# Reading the interface of a ferredoxin minibinder

Our target is a bacterial ferredoxin: MTWVVTQLCKDNVDTACVAECPVDCFYKPTGDDYSKMLYISPDECIDCGACEPACPWEAIFQDDSVPEVFSDDIELNAKCDEDRDNFETAENDPDTHKPSPEEVTANKEKHGYS

We start from this 89-residue minibinder: QSKREVFLERAQDFRRISQALSGLVSERRIRELIRLAEEVGFERAQATLEDLVMRVFNAARESPRMKEFKRIARDAIRALKRYVRELEQ

Structure prediction before any mutation:
């Protein structure tokens, strides 16, 4: 079992999840080949779930609970293991923009999730 | 170096930093982790390693060495997965 960062994180990278991860298994792309979002390594994730409630964008789901609209994100997250040279470990930035409830709702609608 | 030897080394690295940060992970716990990996299987060994990682993380959250701990824990998890895949082969 693993956890998955969905498209809800795209261009909304907050990193509170990184602070909660006991194994630092969150990755960010080092170039332009991958979207600006975070990626959880299924090889390193210990299935603790601590990251999920930390995300203000509600972008993180357990792999068996990923909404259908985000089903491709399961394979996408695994790219940080398969194509590791294009990723590096993410770092927590506590000063990121925190969304209003309206911004969270609008982001979900943008990605077809409601 | 065999996958077993790598895993044993990473498990000892994990024990040493866990002891330094929290005092929680003994040699006995590492022997049990090895036994679970070899005699029972990945799910039980991973659940045990997860519990140990979470206990240390929660006990030593503010440690200046937490980044080092997380890297060492991650390496132990990878080594466990590689070794168990070999055993199930």
């Amino acid at each position: 079992m693993t956890w998955v960062v969905t498209q809800l994180c795209k261009d909304n990278v907050d990193t509170a999840c990184v602070a909660e991860c006991p194994v630092d298994c969150f990755y960010k792309p080092t170039g332009d080949d991958y979207s600006k979002m975070l990626y959880i390594s299924p090889d390193e994730c210990i299935d603790c779930g601590a990251c999920e409630p930390a995300c203000p964008w509600e972008a993180i789901f357990q792999d068996d609970s990923v909404p259908e609209v985000f089903s491709d994100d399961i394979e996408l997250n695994a790219k940080c293991d398969e194509d590791r040279d294009n990723f590096e470990t993410a770092e927590n930035d506590p000063d990121t923009h925190k969304p209003s409830p309206e911004e969270v709702t609008a982001n979900k609608e943008k990605h077809g999730y409601s | 170096q065999s996958k077993r030897e790598v895993f044993l080394e990473r498990a000892q690295d994990f024990r040493r930093i866990s002891q330094a940060l929290s005092g929680l992970v003994s040699e006995r716990r590492i022997r049990e982790l090895i036994r679970l990996a070899e005699e029972v299987g990945f799910e039980r060994a991973q659940a045990t390693l997860e519990d140990l990682v979470m206990r240390v993380f929660n006990a030593a959250r503010e440690s200046p060495r937490m980044k080092e701990f997380k890297r060492i824990a991650r390496d132990a998890i990878r080594a466990l997965k590689r070794y168990v895949r070999e055993l199930e082969q």

Every structure and outcome here is a computed prediction, and none comes from an experiment.

## 1. R85→V

We begin with one change to the binder, R85→V, and the predicted outcome for binding is a decline. R85 sits on helix 4 and forms a salt bridge with target D43. Valine, short and uncharged, makes no lasting contact, and the binder's V53, R74 and I77 each lose some packing too. The arginine may help hold this end of the helix against the target. The starting design remains the running best.

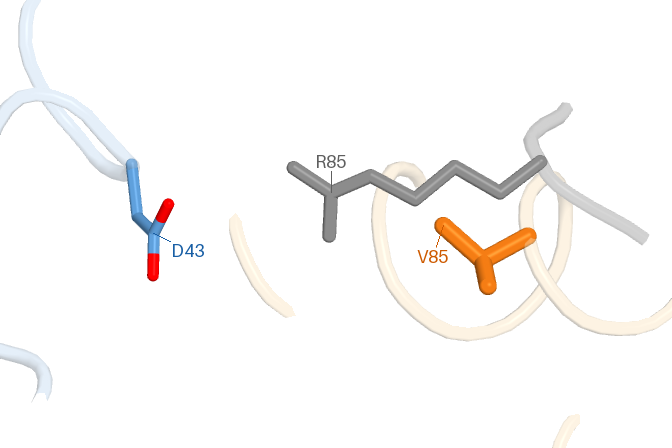
R85→V beside target D43, with the old side chain in gray, the new one in orange and the target in blue. Dashes in these pictures mark polar contacts in a single prediction; some don't hold up in repeat predictions, and the text doesn't count them.

## 2. V53→Y and I77→Y

For V53→Y with I77→Y, the prediction flags a large affinity loss. V53 on helix 3 lies against target P22 and I46, while I77 on helix 4 meets target V23, E44 and I46. With both tyrosines in place, the binder cannot be placed reliably. Perhaps the rings are too bulky for this patch, though we cannot tell which matters more. Neither is kept.

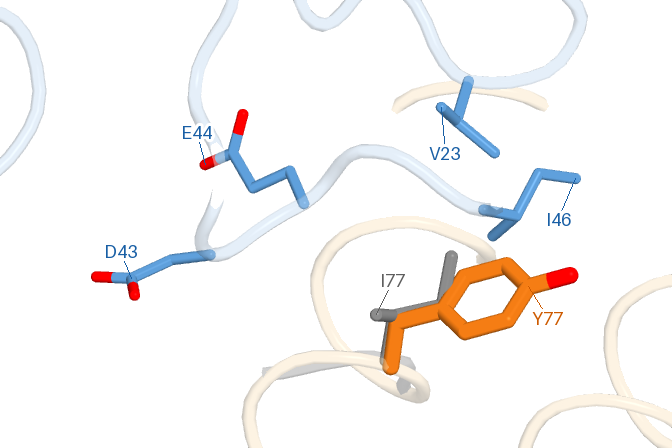
I77→Y, laid onto the earlier design's pose, near target V23, D43, E44 and I46.

## 3. R78→Y and K81→Y

For the variant with R78→Y and K81→Y, binding is expected to deteriorate sharply. Look at what these helix 4 residues do in the running best. R78 forms salt bridges with target D43, E44 and D81, and K81 hydrogen-bonds to the target backbone at P42 and D43. The variant has no convincing bound arrangement, plausibly because it removes positive charge facing an acidic surface. We set it aside.

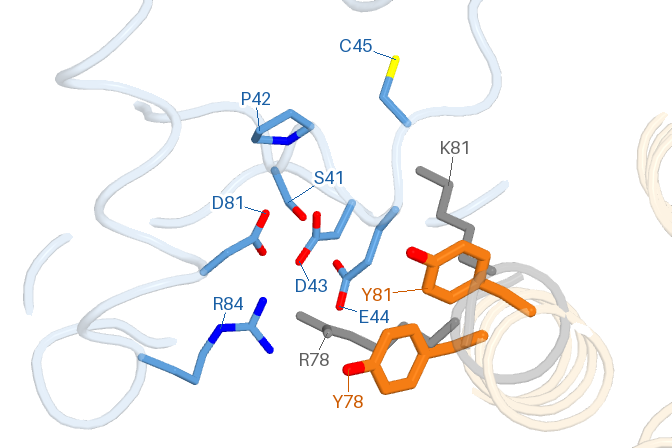
R78→Y and K81→Y, with target residues including P42, D43, E44, D81 and R84.

## 4. E50→D and F57→L

Now we make two changes on helix 3, E50→D and F57→L, and the predicted outcome is a steep decline in binding. Aspartate still touches target I46, and leucine still touches target P22. Nearby, though, binder V53 loses target P22 and binder R61 loses its salt bridge to target E20, while binder M54 gains target I46. The smaller side chains may let the helix settle differently. We keep neither mutation.

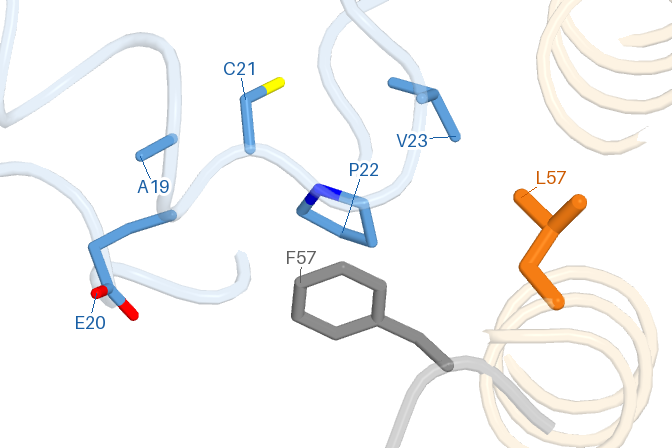
F57→L alongside the target stretch from A19 to V23.

## 5. R74→F

The prediction for R74→F points to a large loss of affinity. From helix 4, R74 hydrogen-bonds to the backbone of target V23 and D24, rests against both, and forms a salt bridge with target E44. Phenylalanine offers neither the charge nor the hydrogen-bond donors, which probably explains why no dependable complex emerges. R74 stays.

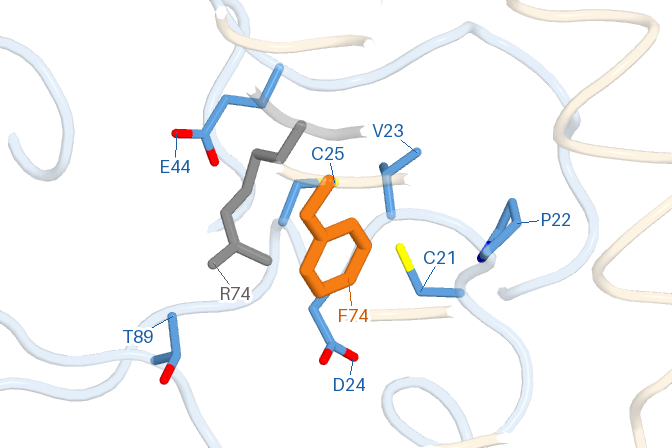
R74→F, overlaid on the earlier design's pose, with target residues including V23, D24 and E44.

## 6. E50→M and R74→Y

With E50→M and R74→Y together, modelled binding deteriorates badly. In the running best, E50 leans on target I46 and R74 engages target V23, D24 and E44. The variant's position is too uncertain for us to read new contacts. The previous variant makes a ring at 74 the natural suspect, but methionine's share is unknown. Both are dropped.

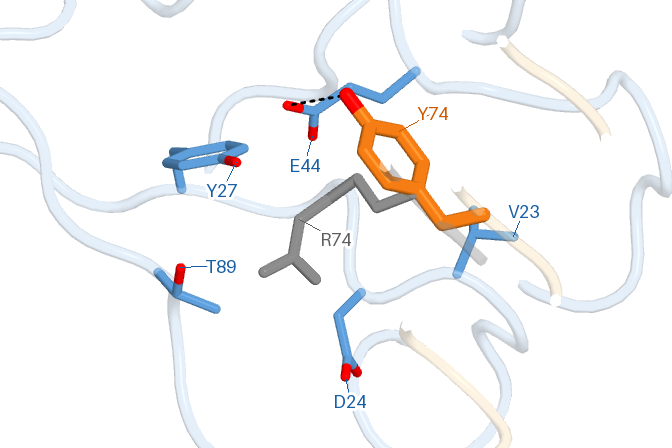
R74→Y among target V23, D24, Y27, E44 and T89.

## 7. F57→L and K70→H

We next pair F57→L with K70→H, and the computed outcome is a large decline in binding. F57 covers target P22. K70, on helix 4, lies along target P22, V23 and D24, hydrogen-bonding to the C21 backbone and forming a salt bridge with D24. The variant finds no clear docking position. Histidine is shorter than lysine and mostly neutral, so it may miss those partners, although the leucine could also contribute. The running best is unchanged.

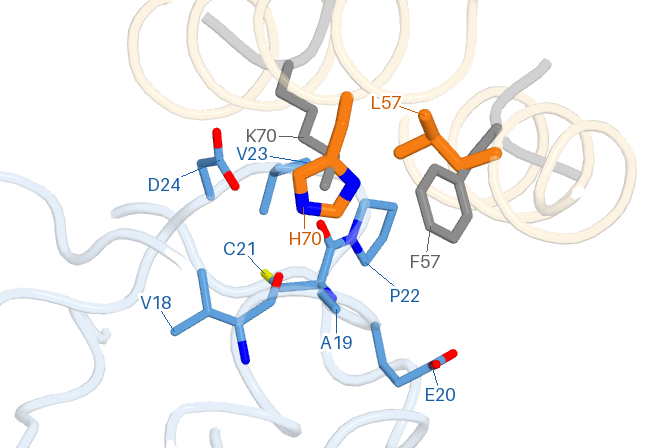
K70→H and F57→L, superimposed on the earlier design's pose, beside target V18 through D24.

## 8. L8→V

For L8→V, the prediction flags an affinity gain. Position 8 is on helix 1, and neither leucine nor valine makes steady contact with the target. At the interface, binder I77 merely loses its contact with target V23, so the contacts do not explain this result. The variant becomes the running best, and we carry V8 forward.

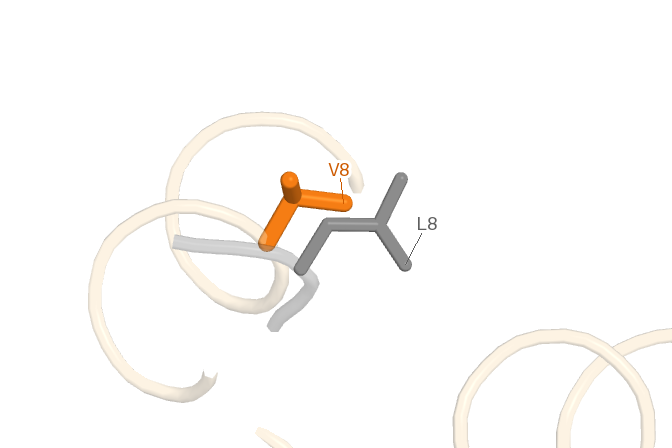
L8→V on the binder, with no target residue close enough to draw.

## 9. K70→H and R78→L

For the variant combining K70→H and R78→L, binding is predicted to deteriorate greatly. In the running best, K70 pairs with target D24 and R78 with target E44. Neither replacement is well suited to a salt bridge, and no trustworthy bound structure results. Again, helix 4 seems to need its positive charges, though we cannot divide the cost between the mutations. We discard both.

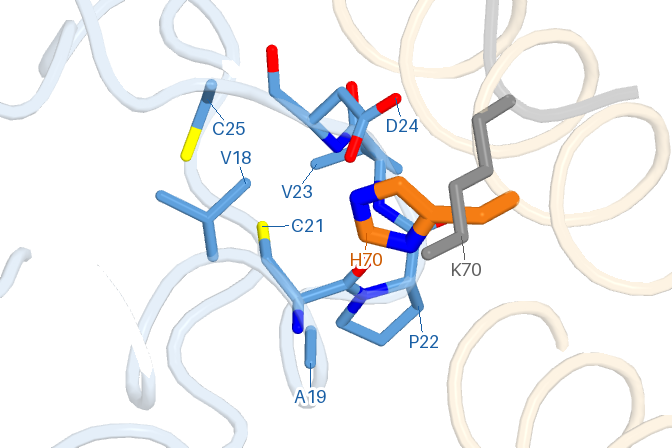
K70→H, laid onto the earlier design's pose, with target residues including C21, P22, V23 and D24.

## 10. R74→K

Here the change is R74→K, and the predicted outcome for binding is a decline. Arginine hydrogen-bonds to the target backbone at both V23 and D24. Lysine keeps the D24 bond and adds a hydrogen bond to target Y27 and a salt bridge to target E44, but gives up the bond to V23. So charge alone seems insufficient, and arginine's broad, forked tip may fit this backbone better. We retain arginine.

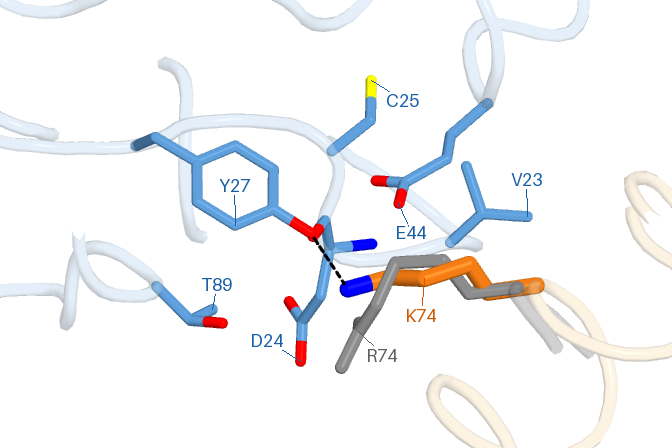
R74→K with target V23, D24, C25, Y27, E44 and T89.

## 11. K81→R

The prediction for K81→R signals a loss of affinity. K81 hydrogen-bonds to the backbone of target P42 and lies against target D43. Arginine instead bonds to the target backbone at D43 and C45. Since the charge is the same, we can infer that lysine's size and geometry suit this loop better. K81 stays.

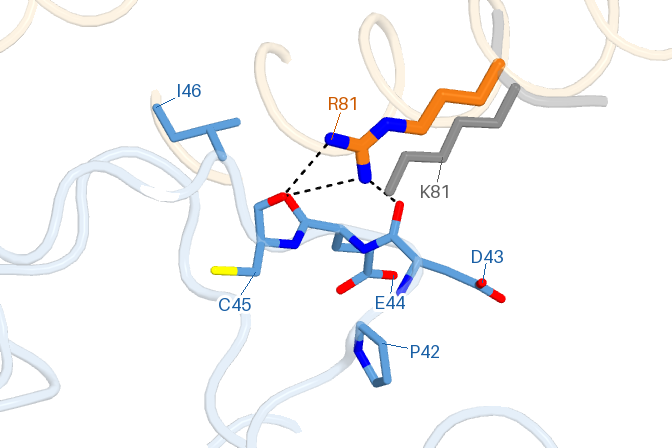
K81→R next to the target segment from P42 to I46.

## 12. V53→M

For the V53→M variant, binding is expected to deteriorate. In the current running best, V53 only grazes target P22, V23 and I46, whereas methionine makes firmer contact with I46. Notice that more contact need not make a better design. The contacts leave the decline unexplained, though a long, flexible side chain may be harder to accommodate here. We keep valine.

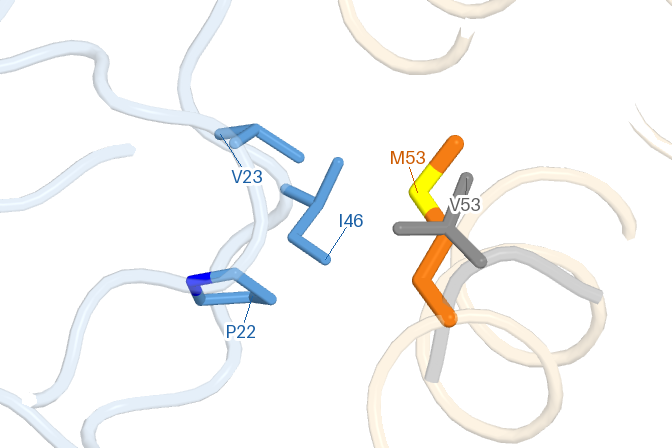
V53→M facing target P22, V23 and I46.

## 13. R78→Y

Now we make R78→Y on its own, and the computed outcome for binding is a decline. R78 forms a salt bridge with target E44, although it also sits near the positive target R84. Tyrosine holds no stable contact, and packing is also lost between binder R74 and target D24, and between binder I77 and target E44. The salt bridge apparently outweighs any repulsion, so R78 stays.

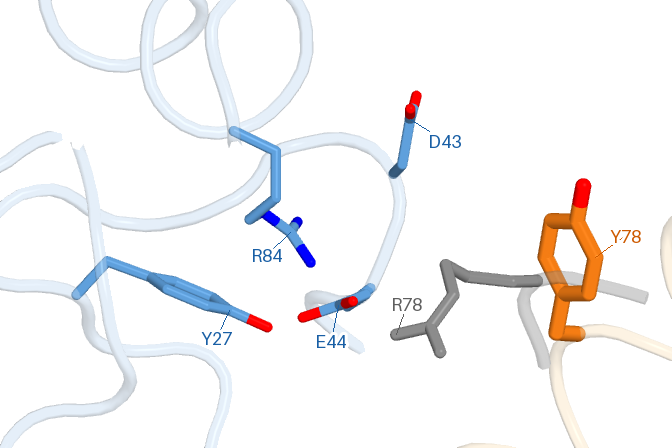
R78→Y near target Y27, D43, E44 and R84.

## 14. R78→E

For R78→E, the prediction flags a large affinity loss. You might expect glutamate to suit target R84, but it also replaces the salt bridge to target E44 with a like charge, and the binder no longer has a well-defined position. Neutral tyrosine costs less, which suggests that the target's acids dominate here. This mutation is dropped.

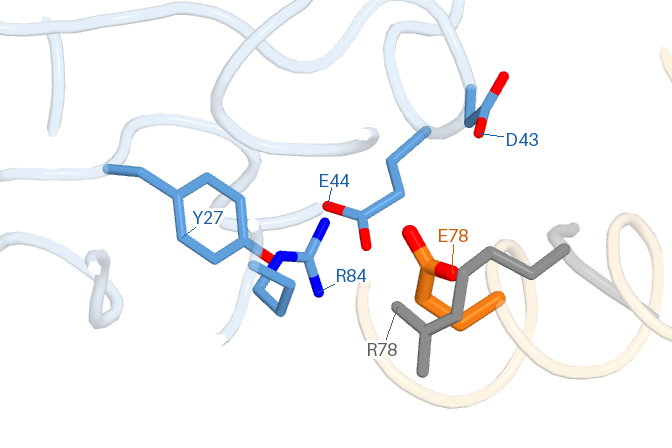
R78→E, overlaid on the earlier design's pose, near target Y27, D43, E44 and R84.

## 15. E50→D

With E50→D alone, predicted binding persists about unchanged. Both side chains rest against target I46, although binder I77 loses its contacts with target E44 and I46. Think back to variant 4: its steep decline now looks more likely to come from F57→L or from the combination, bearing in mind that position 8 has changed since. The running best keeps E50.

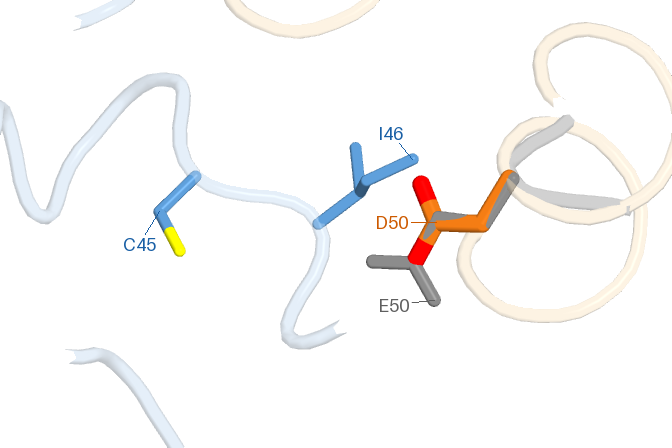
E50→D beside target C45 and I46.

## 16. R29→D

We turn to helix 2 with R29→D, and the predicted outcome for binding is an improvement. Neither residue has a lasting contact with the target, so the interface offers no explanation. The charge reversal might act within the binder itself, but that is conjecture. The running best now carries V8 and D29.

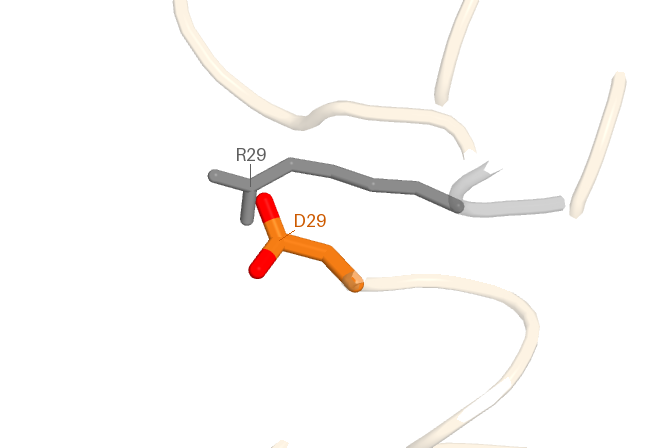
R29→D on the binder, with no target residue within drawing range.

## 17. R74→M

The prediction for R74→M points to a large drop in affinity. Methionine still touches target V23 and E44, but arginine's hydrogen bonds to the target backbone are gone. Elsewhere, binder M54, F57 and K81 gain contacts, while binder E50 loses target C48 and binder V53 loses target P22 and I46. Nonpolar packing seems a poor substitute for those hydrogen bonds, and we keep R74.

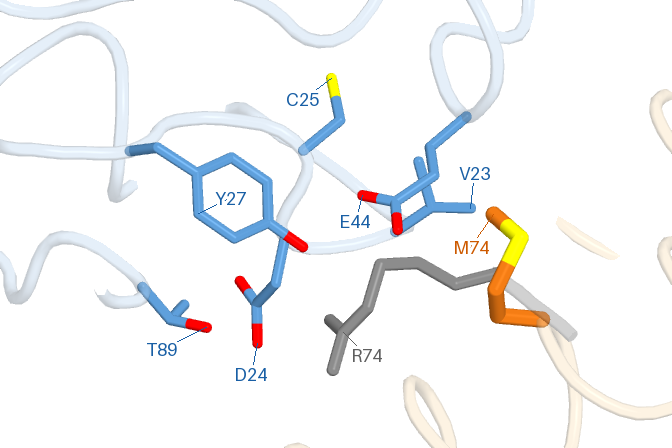
R74→M among target V23, D24, C25, Y27, E44 and T89.

## 18. F57→L and R74→T

For the variant with F57→L and R74→T, modelled binding deteriorates sharply. F57 lies against target E20 and P22, whereas leucine only brushes P22. Threonine keeps the hydrogen bond to the target backbone at D24 but loses the one at V23. Binder R71 now reaches target D24 and Y27, evidently without making up the difference, and binder E50 and V53 lose packing. Either mutation could contribute, and neither is kept.

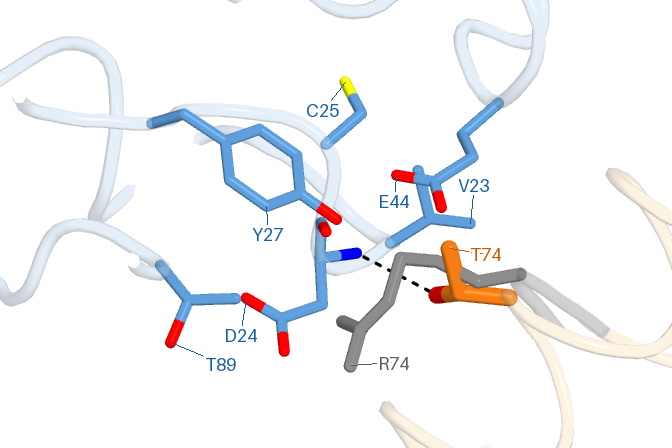
R74→T with target residues including V23, D24, Y27 and E44.

## 19. F42→L and L49→Y

We make two changes on helix 3, F42→L and L49→Y, and the predicted outcome for binding is an improvement. Position 42 has no steady target contact before or after. L49 has none either, but Y49 reaches target I46. Laying a ring against that nonpolar side chain is a plausible benefit, though we cannot separate it from the effect of F42→L. Both mutations join the running best.

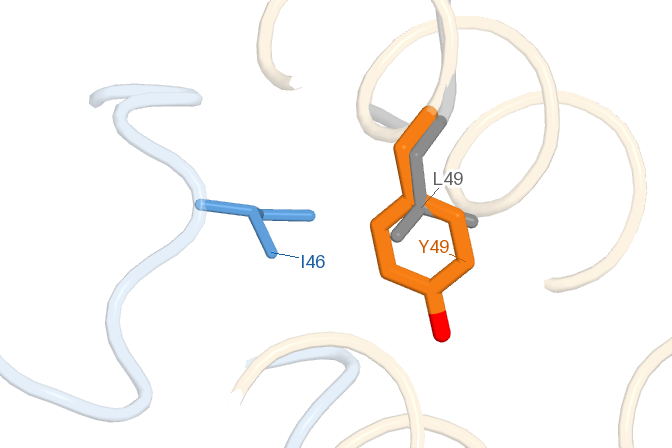
L49→Y beside target I46.

## What this target wants from a binder

The best design overall is variant 19, which carries L8→V, R29→D, F42→L and L49→Y. It is predicted to bind far better than the start, and its interface is modelled with confidence.

Here is its sequence: QSKREVFVERAQDFRRISQALSGLVSERDIRELIRLAEEVGLERAQATYEDLVMRVFNAARESPRMKEFKRIARDAIRALKRYVRELEQ

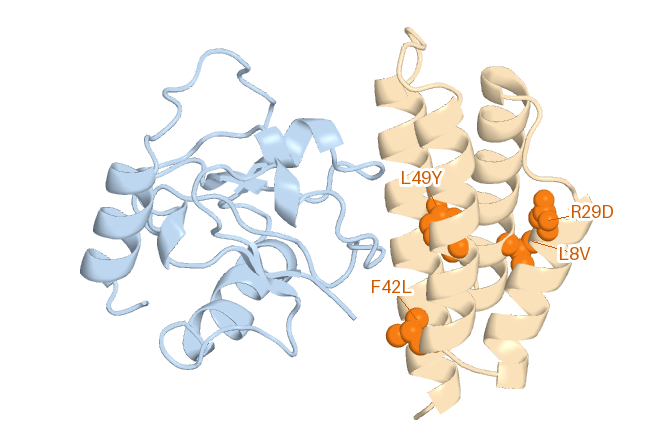
The whole final complex, with the target in pale blue, the binder in pale orange and the side chains that differ from the start as orange spheres.

So what do the predictions favor? First, they favor positive side chains along binder helix 4, facing the target's acidic loops: K70 at D24, R78 at E44 and R85 at D43. Shape matters alongside charge. Arginine is preferred at binder position 74 and lysine at 81, each hydrogen-bonding to the target backbone, and exchanging one basic residue for the other lowers predicted binding at both.

Second, they favor well-fitted packing over target P22, I46 and C48. The binder supplies compact V53 and I77, aromatic Y49 and F57, and E50 and M54, with position 50 also tolerating aspartate. Around that patch, binder R61 pairs with target E20 and binder Q46 bonds to the backbone of target M1. The evidence is less direct here, since binder positions 49, 57 and 77 change only in pairs, and 46, 54 and 61 never change.

Finally, the predictions argue against neutral or acidic replacements for the basic contact residues of helix 4, against larger side chains at 53, and, more tentatively, against a ring at 77 or leucine at 57. They also favor V8 and D29, away from the interface, for reasons the contacts do not reveal.